# Mutating a minibinder against an ArsR family transcriptional regulator

The binder covers a long, mostly helical surface on its target, a bacterial ArsR family transcriptional regulator. Leucines, methionines and aromatic residues line this surface, with charged and polar side chains among them. The binder is an 83-residue, three-helix miniprotein that makes contact mainly through helices 1 and 3.

Target sequence: MLDSTLYALSDSTRRSILMSLAEKERTVNEIAEPYDMSLAAVSKHLKVLEKANLITKKKKGRTITCSMNVSPLDEVESLIKEYKRFWDTRLTELQQFIEQSKKE

Starting binder sequence: SNELIDLLLRYLERAREGPPDGFDDAIDALEKMKEEIEEEDDDDDDEENEELLRIIEEAIEALKLISNAAKTINKLKKKLKSQ

All structures and binding changes here are computed predictions, not laboratory measurements. Each step mutates the best design so far and is compared with it. Residues belong to the binder unless marked as the target's.

## Step 1: N2→D

N2→D leaves computed binding about the same and is not kept. N2, at the start of helix 1, only grazes target K102. Aspartate could in principle pair with that lysine, but it makes no stable contact.

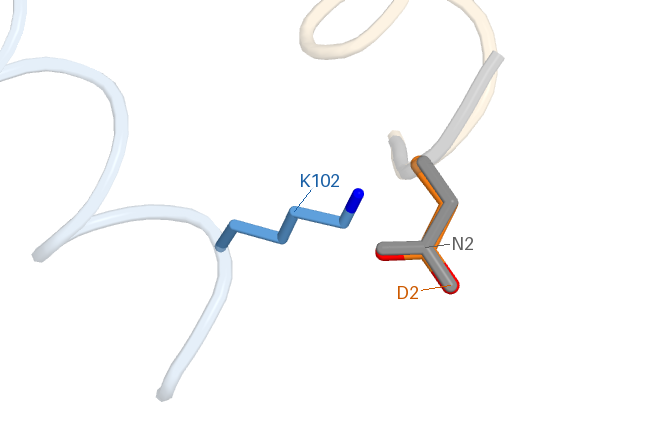
N2→D beside target K102, with the old side chain in gray, the new one in orange and target residues in blue. Each close-up shows one of several predicted models, with close polar atoms joined by dashes; only those that persist from model to model count as bonds in the text.

## Step 2: L8→T/L80→I

With L8→T/L80→I, predicted affinity hardly moves, and both leucines stay. T8 gives up a marginal contact with target I98. I80 holds target M68 and V70 but loses target A22, whose backbone gains a hydrogen bond from Q83.

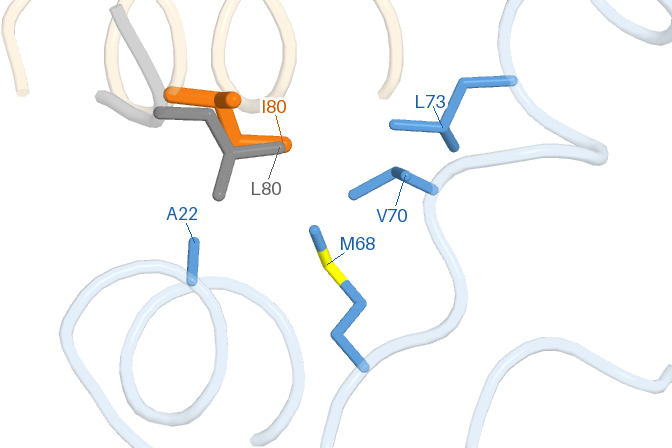
L80→I among target A22, M68, V70 and L73.

## Step 3: I5→K/L52→Y

I5→K/L52→Y makes the modelled interaction stronger, and both mutations are carried forward. K5 retains packing against target S101 and K102, adds target I98, and hydrogen-bonds to the side chain and backbone of target S101. On helix 3, Y52 preserves leucine's contacts with target L94, F97 and I98 while also bonding to target S101. Both residues add a polar tip without sacrificing packing, so either could explain the gain.

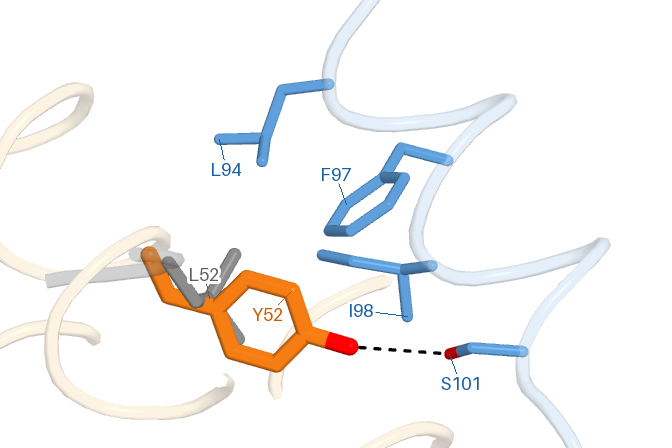
L52→Y with target L94, F97, I98 and S101.

## Step 4: A69→I/L80→Y

Computed binding goes down with A69→I/L80→Y, so the pair is dropped. I69 still meets target L9 but loses target I80, and Y80 loses target A22. Both helix 3 side chains grow yet reach fewer partners, suggesting that at least one fits poorly.

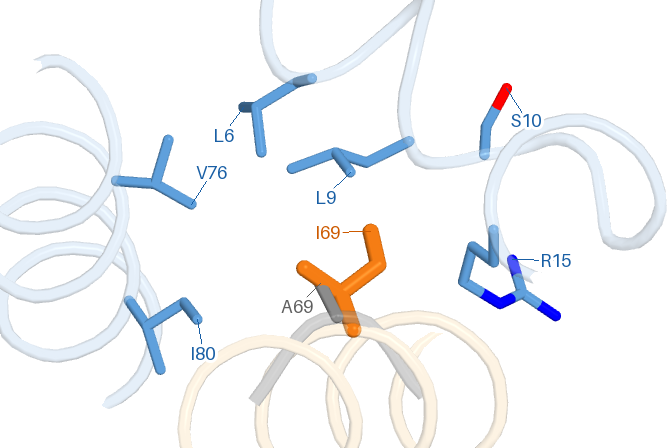
A69→I near target L6, L9, V76 and I80.

## Step 5: R16→Y/L30→I

After R16→Y/L30→I, predicted affinity falls sharply, and neither mutation is kept. R16 lies against target L91 and hydrogen-bonds to target T92 and Q95, whereas Y16 contacts only target D88. Position 30 merely brushes target L91 either way. The likelier cause is therefore the rigid ring at position 16 missing the patch that arginine reaches.

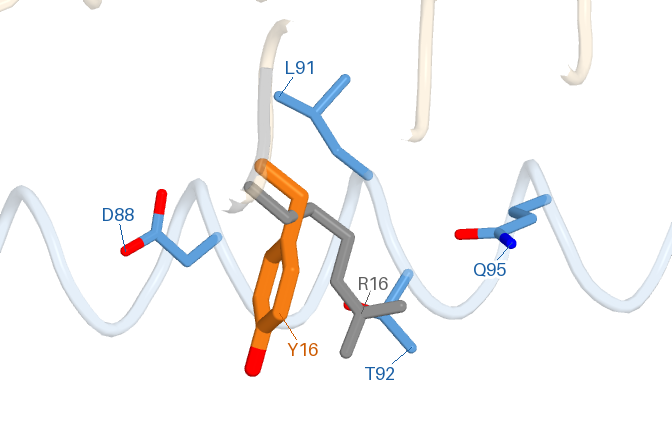
R16→Y with target D88, L91, T92 and Q95.

## Step 6: L12→Y/D21→Y

L12→Y/D21→Y makes the modelled interaction far weaker and is discarded. The binder can no longer be placed reliably, so its new contacts are unknown. L12 nestles among target L91, L94 and Q95, while loop residue D21 has no lasting partner. Tyrosine may simply be too large for the leucine's site.

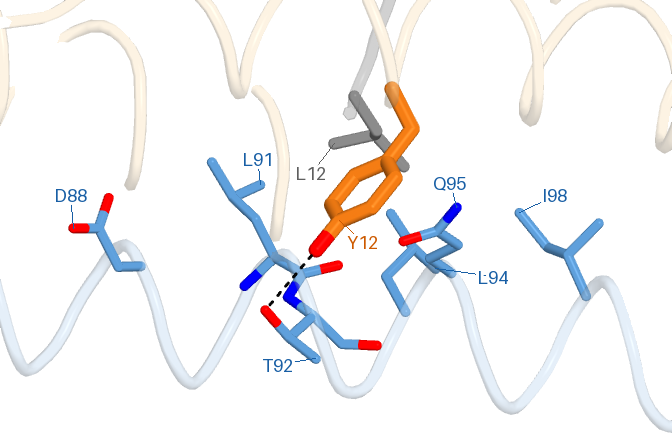
L12→Y near target L91, L94, Q95 and I98.

## Step 7: N2→D/N74→K

Predicted affinity falls with N2→D/N74→K, which is set aside. Since step 3, N2 has rested against target K102 and K103 and bonded to the latter's backbone; D2 only skims target K102. K74 loses a faint contact with target E77. N2→D, neutral in step 1, may now have more to lose, although N74→K could also contribute.

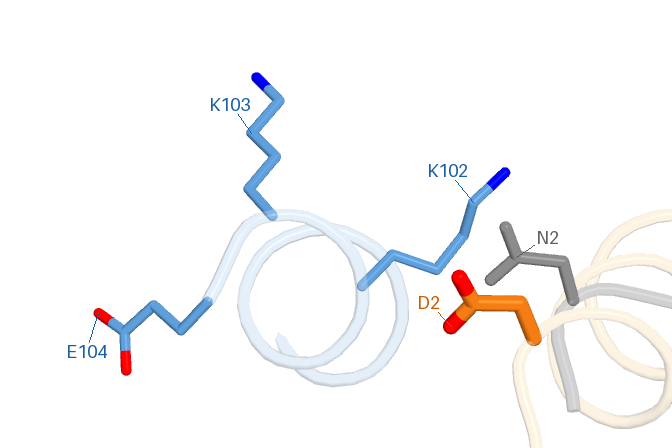
N2→D beside target K102, K103 and E104.

## Step 8: I66→L

With I66→L, computed binding goes up, and the mutation is kept. In the best design so far, I66 contacts only target Y83; leucine also reaches target L6 and I80. The two side chains are the same size, so the gain probably comes from shape: branching farther from the backbone seems to suit this hydrophobic patch.

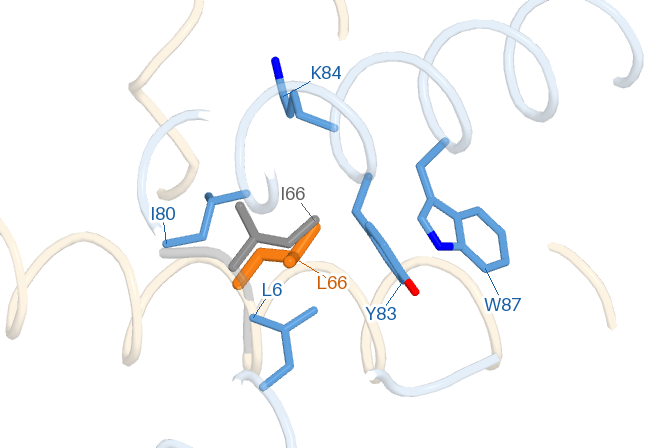
I66→L among target L6, I80, Y83, K84 and W87.

## Step 9: R16→I/L65→I

Predicted affinity rises with R16→I/L65→I, and both are carried forward. I16 trades arginine's hydrogen bonds to target T92 and Q95 for packing against target L91 and T92. Position 65 touches target S10 before and after. Compact nonpolar contact at position 16 is a plausible explanation, though the two mutations are not separated.

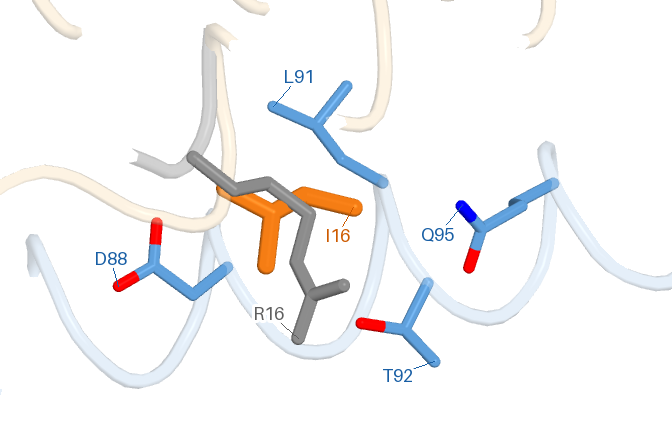
R16→I with target D88, L91, T92 and Q95.

## Step 10: P19→E/L76→V

P19→E/L76→V sends computed binding steeply down and is dropped. No dependable bound arrangement emerges. L76 sits among target L18, M19, M68 and L73, a hydrophobic pocket that the shorter valine may underfill. P19 scarcely meets target K84, but replacing a proline could also loosen its loop.

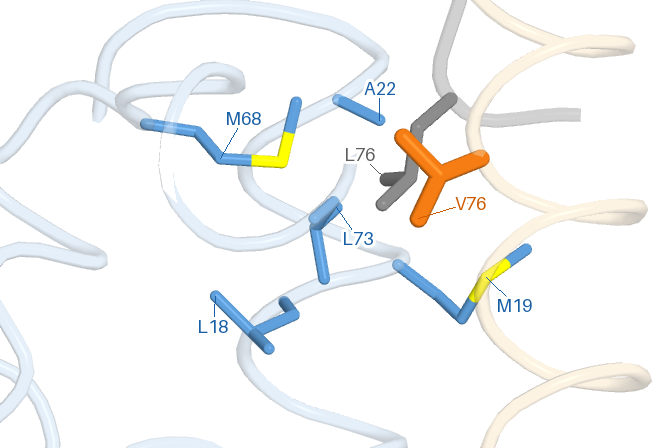
L76→V among target L18, M19, A22, M68 and L73.

## Step 11: Y52→I/Q83→N

The modelled interaction is essentially unchanged by Y52→I/Q83→N, which is not adopted. I52 keeps target L94 and I98 but loses target F97 and the bond to target S101. N83 loses the bond to the backbone of target A22. Neither bond appears essential, though new packing between E48 and target F97 may compensate.

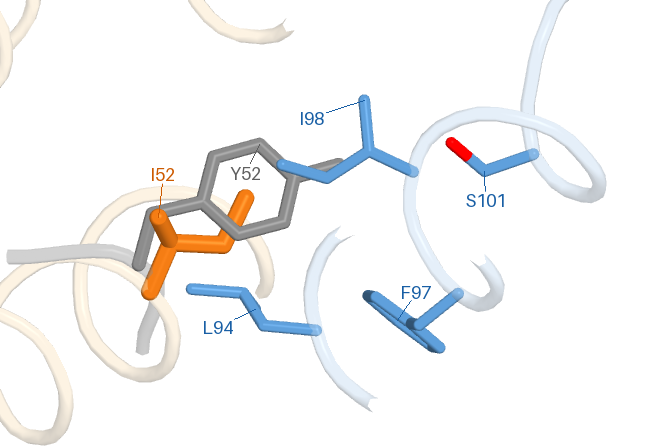
Y52→I with target L94, F97, I98 and S101.

## Step 12: L9→I/A70→S

L9→I/A70→S holds predicted affinity level, and the design stays as it is. I9 covers target Q95, I98 and E99 as leucine does, adding a backbone hydrogen bond with target Q95. S70, like alanine, contacts target I80. The preserved packing fits the neutral result.

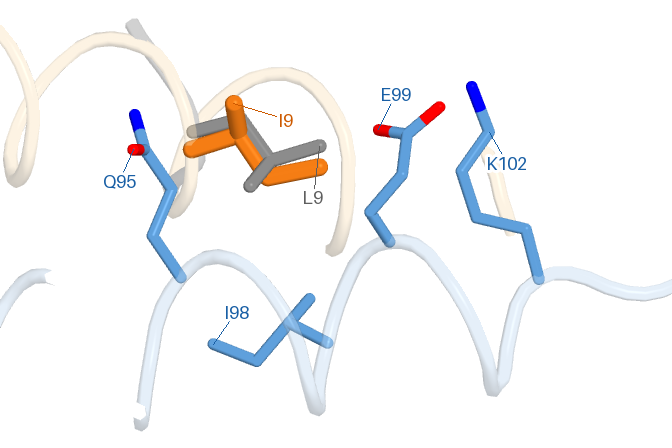
L9→I beside target Q95, I98, E99 and K102.

## Step 13: L80→Y

On its own, L80→Y makes little difference to computed binding and is not kept. Tyrosine retains target V70 but loses target A22 and M68, so this end of helix 3 seems tolerant. That points toward A69→I as the problem in step 4, although the surrounding design has since changed.

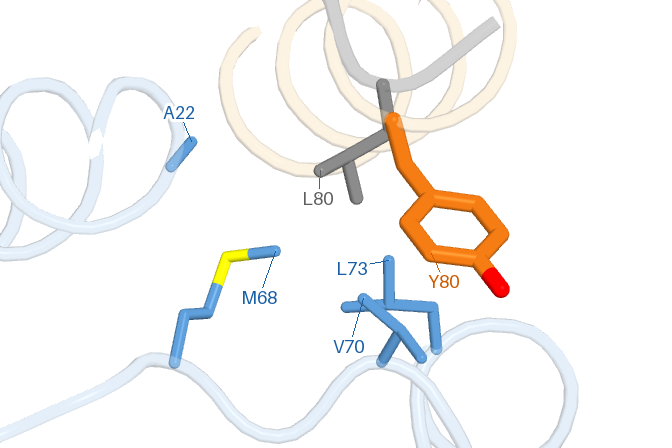
L80→Y near target A22, M68, V70 and L73.

## Step 14: K5→A/I16→R

Under K5→A/I16→R the modelled interaction gets much weaker, so K5 and I16 remain. Alanine touches only target K102, forfeiting target I98 and the bonds to target S101. R16 regains its bonds to target T92 and Q95 but lacks isoleucine's packing. Both mutations remove contacts that accompanied earlier gains, and their shares of the loss are unknown.

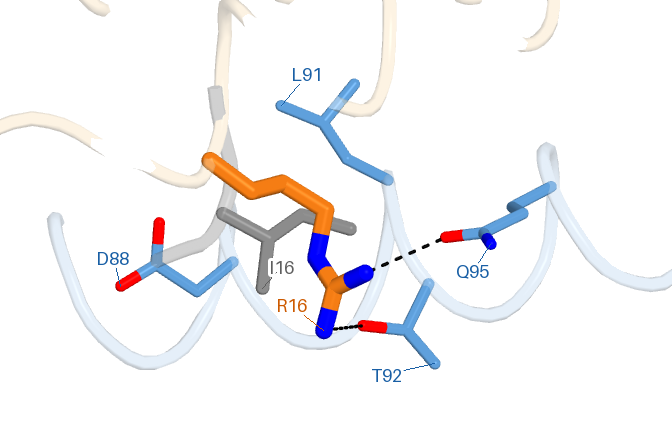
I16→R with target D88, L91, T92 and Q95.

## Step 15: L63→E

Predicted affinity is steady after L63→E, which is not retained. Glutamate keeps leucine's contact with target K84 and adds a salt bridge to it, but also approaches the negatively charged target D88. Attraction and repulsion may roughly cancel.

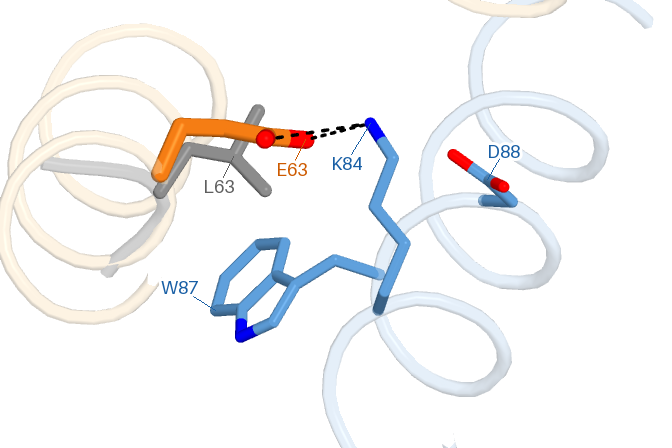
L63→E beside target K84, W87 and D88.

## Step 16: E48→Y

E48→Y has no clear effect on computed binding, and glutamate stays. A hydrogen bond to target S101 gives way to packing against target F97, while D45 loses its salt bridge to target K103. The exchange appears roughly even.

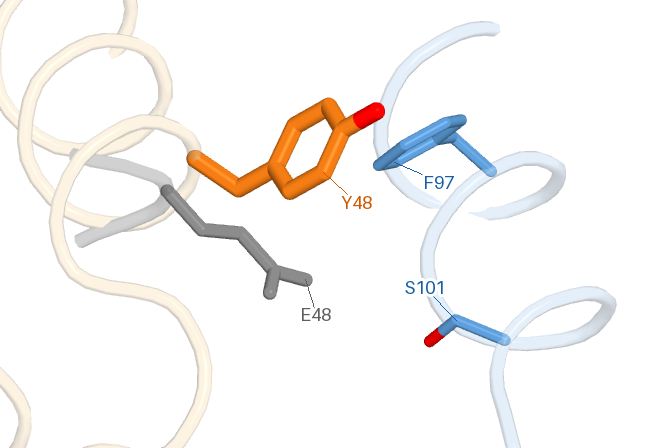
E48→Y with target F97 and S101.

## Step 17: L63→Y/L76→H

L63→Y/L76→H brings a large fall in predicted affinity and is rejected. Y63 leaves target K84 for target W87 and a hydrogen bond to target D88. H76 bonds to the backbone of target R15 and M19 but loses target L73, and nearby L80 loses target M68. A polar ring in this hydrophobic pocket is the likelier cause, consistent with step 10, though Y63 may contribute.

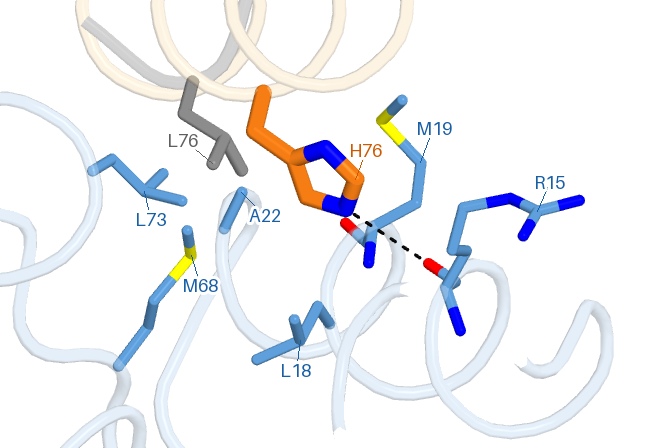
L76→H among target R15, L18, M19, M68 and L73.

## Step 18: A62→G

With A62→G, the modelled interaction is about as strong as before, and alanine is retained. Removing the methyl group nearly ends this position's contact with target W87. L63 now meets that ring, perhaps making up the difference.

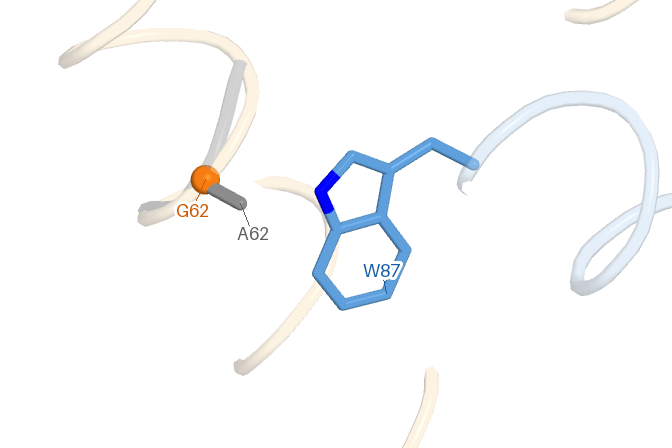
A62→G beside target W87.

## The resulting design

The best design overall comes from step 9 and carries I5→K/R16→I/L52→Y/L65→I/I66→L. Its computed binding is far stronger than that of the starting design, and its interface is predicted with confidence.

Final binder sequence: SNELKDLLLRYLERAIEGPPDGFDDAIDALEKMKEEIEEEDDDDDDEENEEYLRIIEEAIEALKILSNAAKTINKLKKKLKSQ

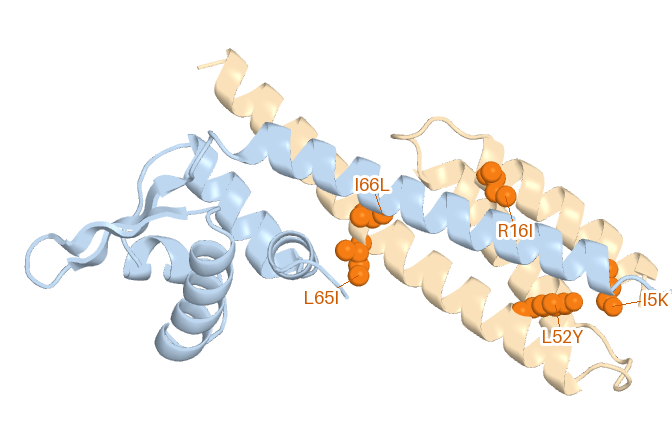
The final complex, with the target in pale blue, the binder in pale orange and side chains that differ from the start as orange spheres.

## What this target wants from a binder

Along the target's C-terminal helix, the predictions favor aliphatic side chains at binder positions 9, 12 and 16, covering the face from target L91 to I98. They also favor a long hydrogen-bond donor, lysine, at position 5 beside target S101. Position 52 accepts tyrosine or isoleucine against target L94 and I98.

Farther along helix 3, the clearest preference is leucine at position 66, against target L6, I80 and Y83, the only gain traced to a single mutation. Paired mutations suggest keeping position 69 small and leucine at position 76, in the pocket of target L18, M19, M68 and L73. Positions 48, 62, 63 and 80 each tolerate the single mutation tried there.

The predictions disfavor designs with tyrosine at position 12 or 16, alanine at 5, or a shorter or polar residue at 76, although each was seen alongside a second mutation. Added polar contacts look most useful where they preserve hydrophobic packing and avoid nearby like charges.